User: The target is an autotransporter-associated beta strand repeat-containing protein from Paraburkholderia.

Target sequence: LNDFAQTANSLSGAGAINLGSLATTVLTASNSATNTTFSGTISGAGNLTKTGTGALTLSGVNTYTGGTTLSAGTLVATNGSALGTGGIGNSAALQLDFASNDTLANTLSGTGSLTKSGAGVATLSAAGSGEGAVSVDTGTLQFSQSGAFNAAGYT

Starting binder: DEEEEEEEGELELTGKISGKKVELRFSLSKAKDSEFGRFTFRVEDHDASDKAKVQKVIDLALKAFKDPFNPNSPPFKELEALMKSLSQ

Here is the predicted structure of the unmutated complex.
């Protein structure tokens, strides 16, 4: 009863979206051929899944914990908290369009591309920054990596 | 308790493509029982015709950074050679 999958044809506007109390809850936003921005908040334990060929921009500060699945098109995060706190599975195009310096602390996996844009310095602080192509349109992209050298037995 | 000197390696590589910079910085800091690596790309607003060259720099730099992070590795030495070849 508390598990559900929901699909929105596109996600836009503002407001509050609560992904419930169960990590198995999934909201699928499909932005087929349409570019939209959602500036509201997304909270709860569930997952956000992006499909469709268009771009979805998340510009709010989001707290959902179930992670993000990017299956098609472009997902644009405009700040380091735009994708909640769970891991990001990127199979398409992730864009970090930060206007101010910020840090993306989410784990990032998958073979999709990563593009840094915007005027701010984007810092990726989690181990495992994915396997896809990386591009920087302008400015600074920084990877910080800690603990990985110690995990391999380095001193 | 112990004063363990931070062994800090910092290396900047700069190349120019049509007069605009691509800058890379690797830093490694060693604290008591951990090591921290940081890798920074800085690119200027390159013309579209130069983006493929910029992308080659980024691709090679990521190879040198991701696995393993080692500024003396063969991928890093290749990166150094590429960066040196990038001049007017």
């Amino acid at each position: 009863l508390n598990d559900f999958a929901q699909t929105a044809n596109s996600l836009s506007g503002a407001g509050a979206i609560n992904l419930g109390s169960l990590a198995t809850t999934v909201l699928t936003a499909s932005n087929s051929a349409t570019n939209t921005t959602f500036s509201g908040t997304i909270s709860g334990a569930g997952n956000l899944t992006k499909t469709g060929t268009g771009a979805l921009t998340l510009s709010g500060v989001n707290t959902y914990t179930g992670g993000t699945t990017l299956s098609a098109g472009t997902l644009v995060a405009t700040n380091g908290s735009a994708l909640g706190t769970g891991g990001i599975g990127n199979s398409a195009a992730l864009q970090l369009d930060f206007a101010s310096n910020d840090t993306l602390a989410n784990t990032l996996s998958g073979t999709g591309s990563l593009t840094k844009s915007g005027a701010g310095v984007a810092t990726l602080s989690a181990a495992g920054s994915g396997e896809g192509a990386v591009s920087v349109d302008t400015g600074t992209l920084q990877f910080s990596q800690s603990g990985a050298f110690n995990a391999a037995g380095y001193t | 308790d112990e004063e363990e000197e931070e062994e800090e390696g910092e290396l900047e590589l700069t190349g120019k493509i049509s007069g605009k910079k691509v800058e890379l910085r690797f830093s490694l800091s060693k604290a008591k029982d951990s090591e921290f690596g940081r890798f920074t790309f800085r690119v200027e607003d390159h013309d579209a015709s130069d983006k493929a060259k910029v992308q080659k720099v980024i691709d090679l730099a990521l190879k040198a950074f991701k696995d393993p992070f080692n500024p003396n590795s063969p991928p890093f030495k290749e990166l150094e050679a590429l960066m040196k070849s990038l001049s007017q």

Reply: All structures and outcomes here are computed predictions, untested by experiment.

User: What do Phe36Ser, Gly37Asn and Gln55Leu do to the binder?

Reply: In strand 3, Phe36 rests on target Ser146 and Gly37 pairs its backbone with target Gln145. Gln55, in helix 1, hydrogen-bonds to target Val134. The modelled interaction gets much weaker. No reliable pose emerges, so the cause is unclear, and the starting binder remains the working design.

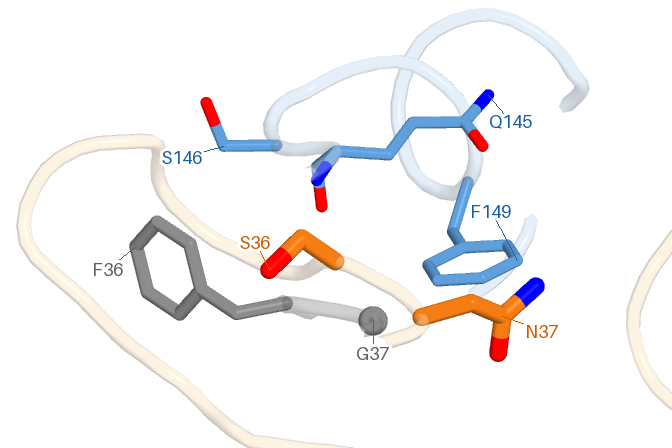
Gly37Asn and Phe36Ser overlaid on the earlier pose near target Gln145 and Ser146, with old side chains gray, new ones orange and target residues blue. Throughout, dashed lines are the polar contacts of just the one model drawn; only those that persist from model to model count as bonds in the text.

User: What about Arg38Asn, Phe41Ile and Phe65Tyr?

Reply: Arg38 contacts target Gln142 and Ser144, Phe41 contacts target Val136 and Leu141, and loop residue Phe65 grazes target Phe143. Together the replacements are predicted to improve binding, and they enter the working design. Asn38 keeps the Ser144 hydrogen bond, Ile41 keeps both contacts, and Tyr65 lies against target Phe143, Ala148 and Phe149. That broader aromatic packing may help, though no replacement is isolated.

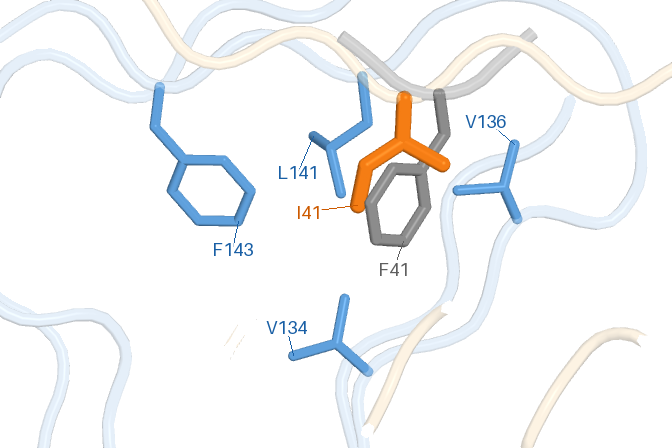
Phe41Ile beside target Val136, Leu141 and Phe143.

User: And Lys30Arg with Phe39Leu?

Reply: Lys30, in strand 2, brushes target Ala151. Phe39 pairs its backbone with target Phe143 and packs against that ring and target Phe149. This is a predicted gain, and both are kept. Leu39 retains only the Phe143 contacts, while Arg30 has no lasting partner. With contacts lost overall, the reason is not evident.

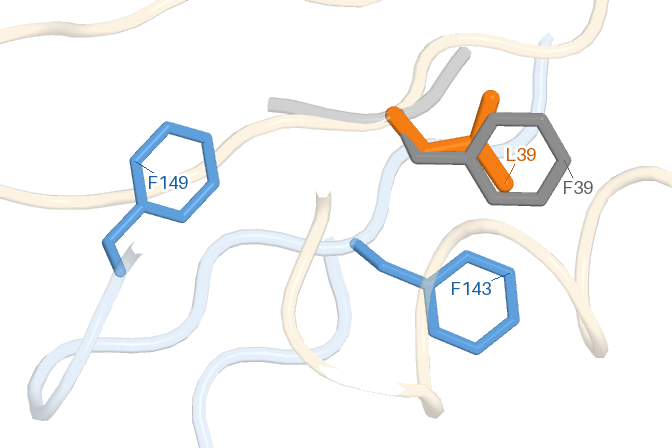
Phe39Leu near target Phe143 and Phe149.

User: How do Ser27Glu and Leu39Lys fare?

Reply: Ser27 skims target Phe149 and Tyr154, and Leu39 sits on target Phe143. The pair is predicted to be very damaging and is dropped. There is no dependable pose, but burying lysine's charge against an aromatic ring is a plausible cost.

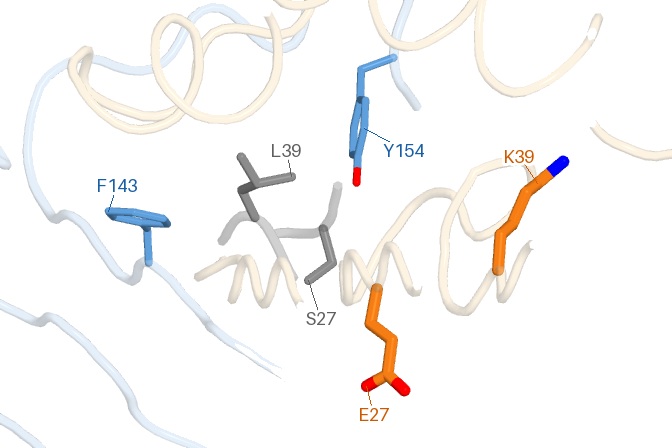
Leu39Lys and Ser27Glu overlaid on the earlier pose, with target Phe143 and Tyr154.

User: What happens with Phe36Gln and Phe69Thr?

Reply: Phe36 covers target Gln145 and Ser146, and loop residue Phe69 meets target Phe149 and Tyr154. The replacements are predicted to be tolerated, with no real change, so the working design stands. Gln36 still touches Gln145, while Thr69 loses contact. Binder Phe26 now reaches Phe149, perhaps compensating.

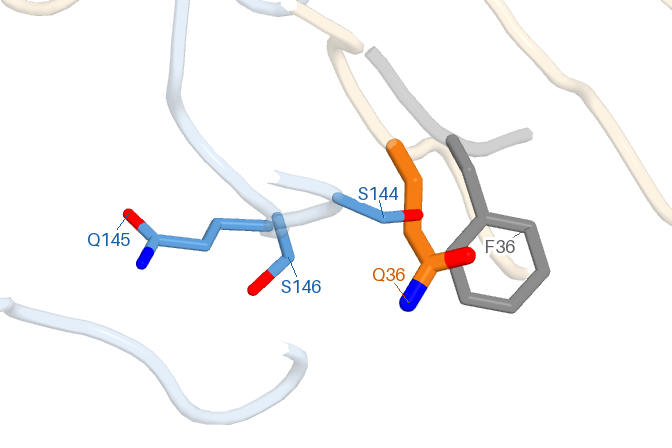
Phe36Gln beside target Ser144, Gln145 and Ser146.

User: What about Leu28Arg with Gly37Leu?

Reply: Leu28, in strand 2, leans on target Phe149, and Gly37 offers only its backbone to target Gln145. The modelled interaction gets stronger, and both join the working design. Arg28 stays on Phe149, and Leu37 adds packing against target Gly147. Binder Leu11 now reaches Phe149, and binder Asp67 engages target Gly147 and Ala148. The pair probably helps enclose this target loop.

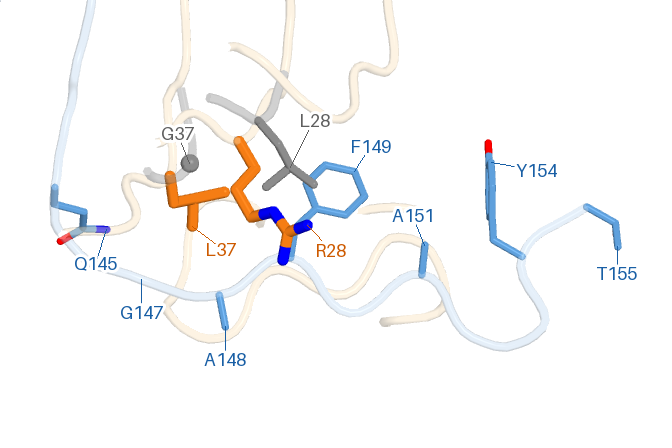
Gly37Leu and Leu28Arg around target Gln145, Gly147 and Phe149.

User: And Phe36Glu, Arg42Lys and Val43Ala?

Reply: Phe36 lies over target Gln145 and Ser146, and Arg42 grazes target Gly139 and Thr140. Val43 packs against target Val136 and hydrogen-bonds to target Thr138 and Gly139. The predicted loss is large, so none is kept. Glu36 bonds to target Ser144, Lys42 remains peripheral, and Ala43 keeps only Val136. The pose shifts and binder Leu11 and Arg28 leave target Phe149, which likely matters.

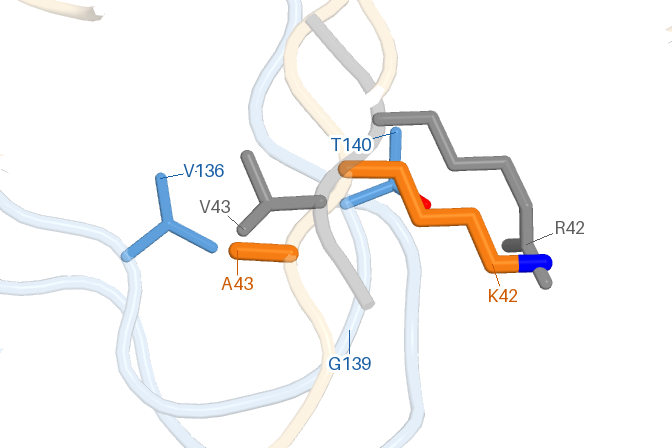
Val43Ala and Arg42Lys near target Val136, Gly139 and Thr140.

User: What if Phe36Glu comes with Ser34Tyr and Thr40Tyr?

Reply: Besides Phe36 on target Gln145 and Ser146, this changes Ser34, which has no stable contact, and Thr40, which skims target Thr140 through Gln142. The variant is far inferior by the score and is discarded. Tyr34 and Glu36 touch Ser146, and Tyr40 packs against Thr140 and Gln142. These contacts apparently cannot offset a shifted pose that again pulls Leu11 and Arg28 off target Phe149.

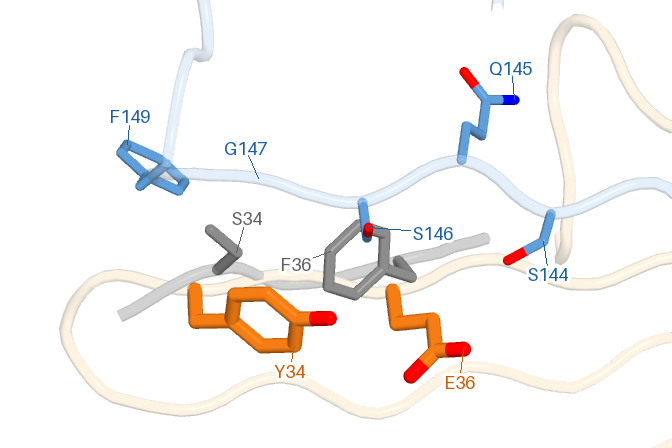
Phe36Glu and Ser34Tyr near target Ser146 and Gly147, with the old binder overlaid on the new pose.

User: And just Phe36Glu with Arg42Lys?

Reply: Phe36 rests on target Gln145 and Ser146, while Arg42 hardly reaches target Gly139 and Thr140. The pair is predicted to impair binding severely and is not kept. Glu36 bonds to target Ser144, Lys42 changes little, and the same Phe149 packing disappears. The damage therefore does not require Val43Ala, and glutamate is the likelier cause.

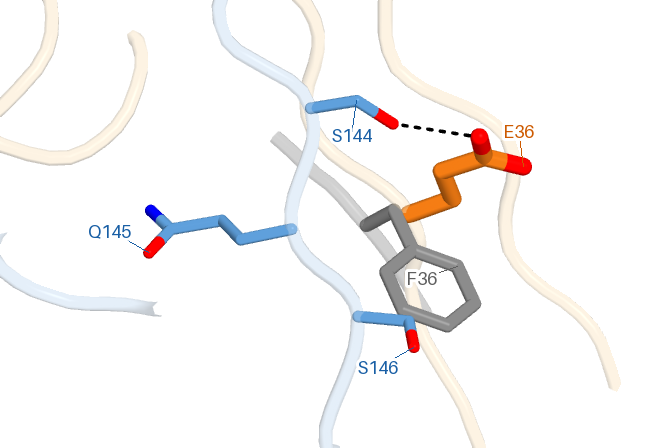
Phe36Glu by target Ser144, Gln145 and Ser146, with the old binder overlaid on the new pose.

User: What do Ala48Pro, Phe69Val and Phe76Tyr do?

Reply: Ala48, in helix 1, has no steady target partner. Phe69 now pairs its backbone with target Ala148 and Asn150 and packs against target Phe149. Phe76, in helix 2, meets target Tyr154. The modelled interaction gets weaker, so the working design stays. None of the new residues holds a contact. Threonine at 69 was tolerated earlier, so Phe69 may matter more in the present arrangement, or the other replacements may be responsible.

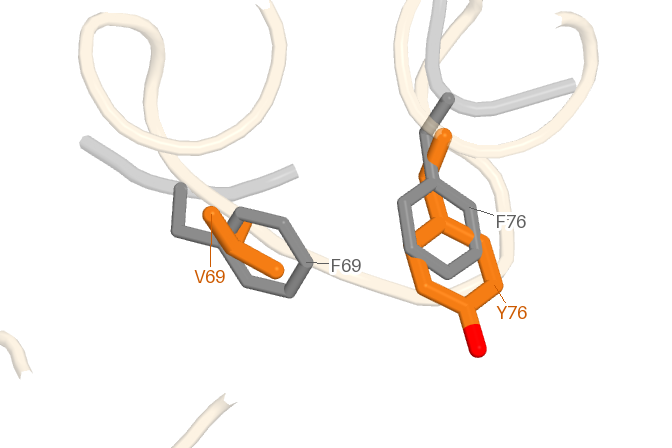
Phe69Val and Phe76Tyr, with the old binder overlaid on the new pose and no target residue close enough to draw.

User: How about Phe36Glu with Ser49Ala?

Reply: Phe36 touches target Gln145 and Ser146, whereas Ser49, in helix 1, has no regular contact. This is a predicted loss, and it is dropped. Glu36 keeps only Ser146, Ala49 stays unengaged, and Leu11 and Arg28 again leave target Phe149. Since neutral glutamine was tolerated at 36, albeit in an earlier design, the negative charge may be the problem.

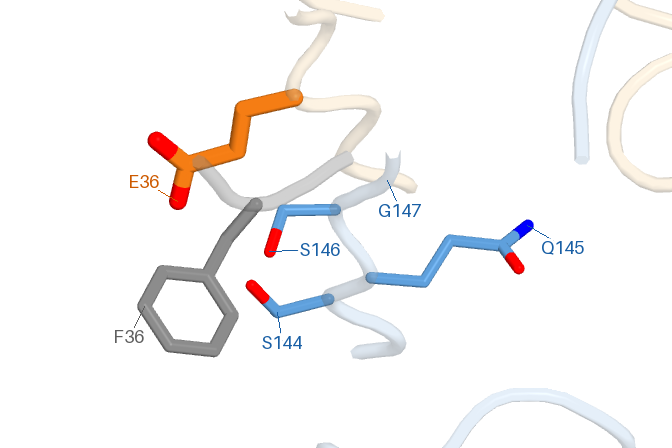
Phe36Glu alongside target Gln145 and Ser146.

User: And Thr40Tyr, Leu62Pro and Asp67Trp?

Reply: Thr40 brushes target Thr140 through Gln142, and Leu62 packs against target Val134 and Phe143. Asp67 touches target Gly147 and bonds to the backbone of target Ala148. The set is predicted to be highly damaging and is discarded. No credible pose forms. Proline could disrupt helix 1, and tryptophan could crowd the target loop.

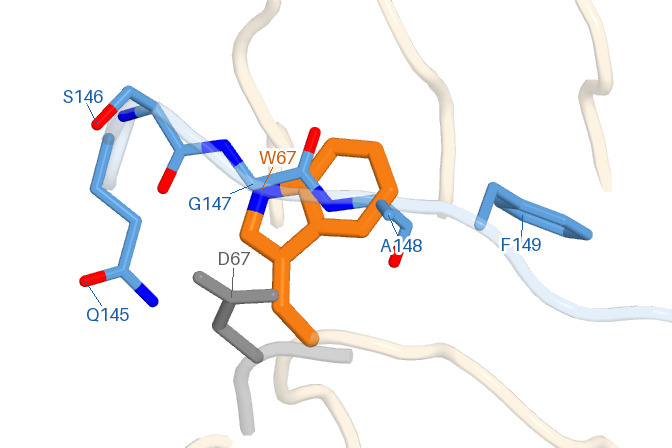
Asp67Trp overlaid on the earlier pose near target Gly147 and Ala148.

User: What about Ser34Tyr and Phe36Glu as a pair?

Reply: Ser34 lacks a steady partner, and Phe36 covers target Gln145 and Ser146. The variant is inferior by the score and is not adopted. Both new residues contact Ser146, Tyr34 with a hydrogen bond, but the pose shifts and Leu11 and Arg28 lose target Phe149. The loss is milder than with Thr40Tyr included, suggesting that Tyr40 adds harm there.

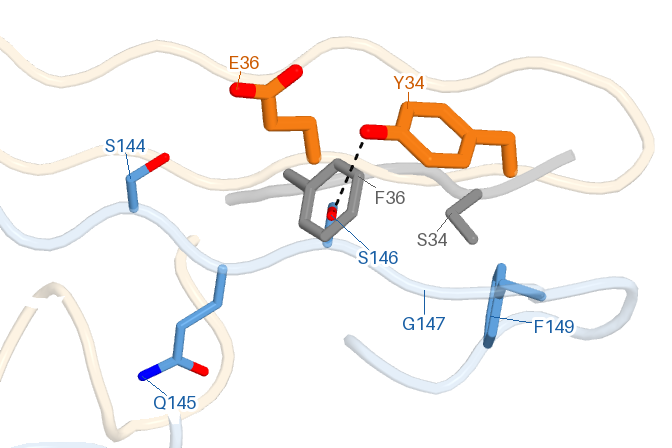
Phe36Glu and Ser34Tyr around target Ser146, with the old binder overlaid on the new pose.

User: And Ser34Tyr with Val43Ala?

Reply: Ser34 is unengaged, while Val43 holds target Val136, Thr138 and Gly139. The modelled interaction gets far weaker, so neither is kept. Tyr34 reaches target Ser146 and Gly147, but Ala43 loses both hydrogen bonds, and Leu11 and Arg28 leave target Phe149. Alanine, which favors strands less than valine does, may let the end of strand 3 fray.

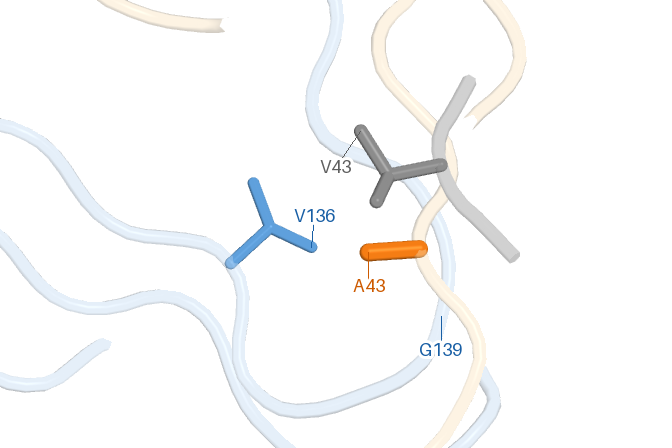
Val43Ala beside target Val136 and Gly139.

User: How do Leu37Asn and Lys77Ser fare?

Reply: Leu37 pairs with target Gln145 and packs against target Gly147, while Lys77, in helix 2, grazes target Tyr154. A large predicted loss leaves the working design unchanged. Asn37 keeps the pairing but trades packing for a hydrogen bond to Gly147, and Ser77 loses contact. Binder Asp67 also slips off Gly147, suggesting that a nonpolar side chain at 37 supports its neighbors better.

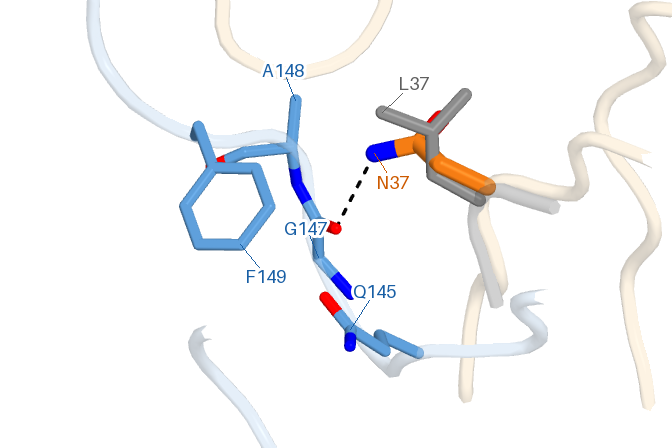
Leu37Asn near target Gln145 and Gly147.

User: What about Val43Arg with Ile58Val?

Reply: Val43 contacts target Val136, Thr138 and Gly139, and Ile58, in helix 1, spans target Val134 and Val136. The pair is predicted to impair binding greatly and is dropped. Arg43 contacts Val136, Gly139 and target Asp137 but loses Thr138, while the shorter Val58 reaches only Val134. This hydrophobic patch probably prefers the original snug fit.

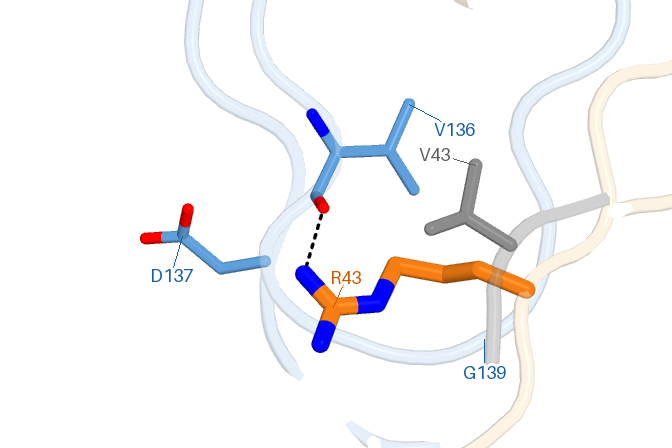
Val43Arg by target Val136, Asp137 and Gly139.

User: And Arg28Leu with Glu80Val?

Reply: Arg28 lies against target Phe149, and Glu80, in helix 2, hydrogen-bonds to target Tyr154. The modelled interaction gets much weaker, and neither is kept. Leu28 still touches Phe149, but Val80 cannot make that bond, and binder Leu37 and Asp67 lose their packing on target Gly147. Either replacement could be loosening the hold on this loop.

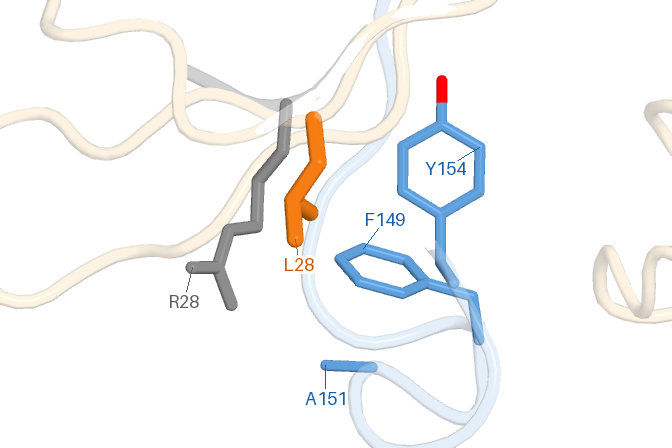
Arg28Leu near target Phe149, Ala151 and Tyr154.

User: Which design is best overall, and what does this target want?

Reply: The best carries Leu28Arg, Lys30Arg, Gly37Leu, Arg38Asn, Phe39Leu, Phe41Ile and Phe65Tyr, and is predicted to bind far better than the start.

Final binder: DEEEEEEEGELELTGKISGKKVELRFSRSRAKDSEFLNLTIRVEDHDASDKAKVQKVIDLALKAYKDPFNPNSPPFKELEALMKSLSQ

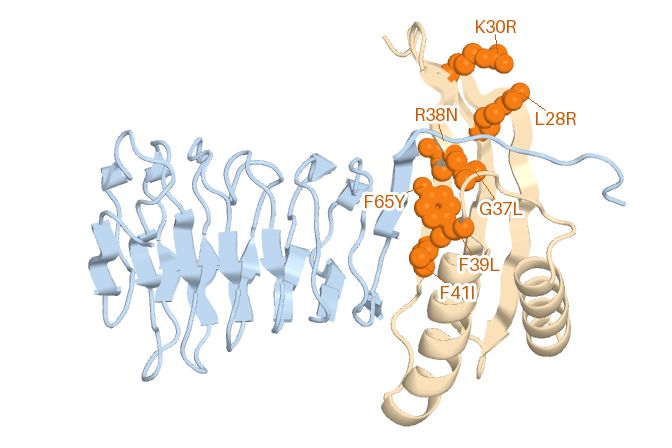
The final complex, with the target pale blue, the binder pale orange and changed side chains as orange spheres.

The predictions favor a binder strand, residues 35 to 43, pairing backbone to backbone with target Gly139 through Gly147. It suits nonpolar side chains at 37, 39 and 41, valine at 43, and a hydrogen-bonding residue at 38 for target Ser144. Binder Ile58, Leu62 and Tyr65 supply hydrophobic cover for target Val134, Val136 and Phe143.

They also favor enclosing target Phe149 with binder Leu11, Arg28 and Phe69, securing the adjacent backbone with Asp67, and meeting target Tyr154 with aromatic Phe76 and hydrogen-bonding Glu80. They disfavor glutamate at 36, asparagine at 37, lysine at 39, tyrosine at 34 or 40, alanine or arginine at 43, and proline at 62, although each was tried only alongside other replacements.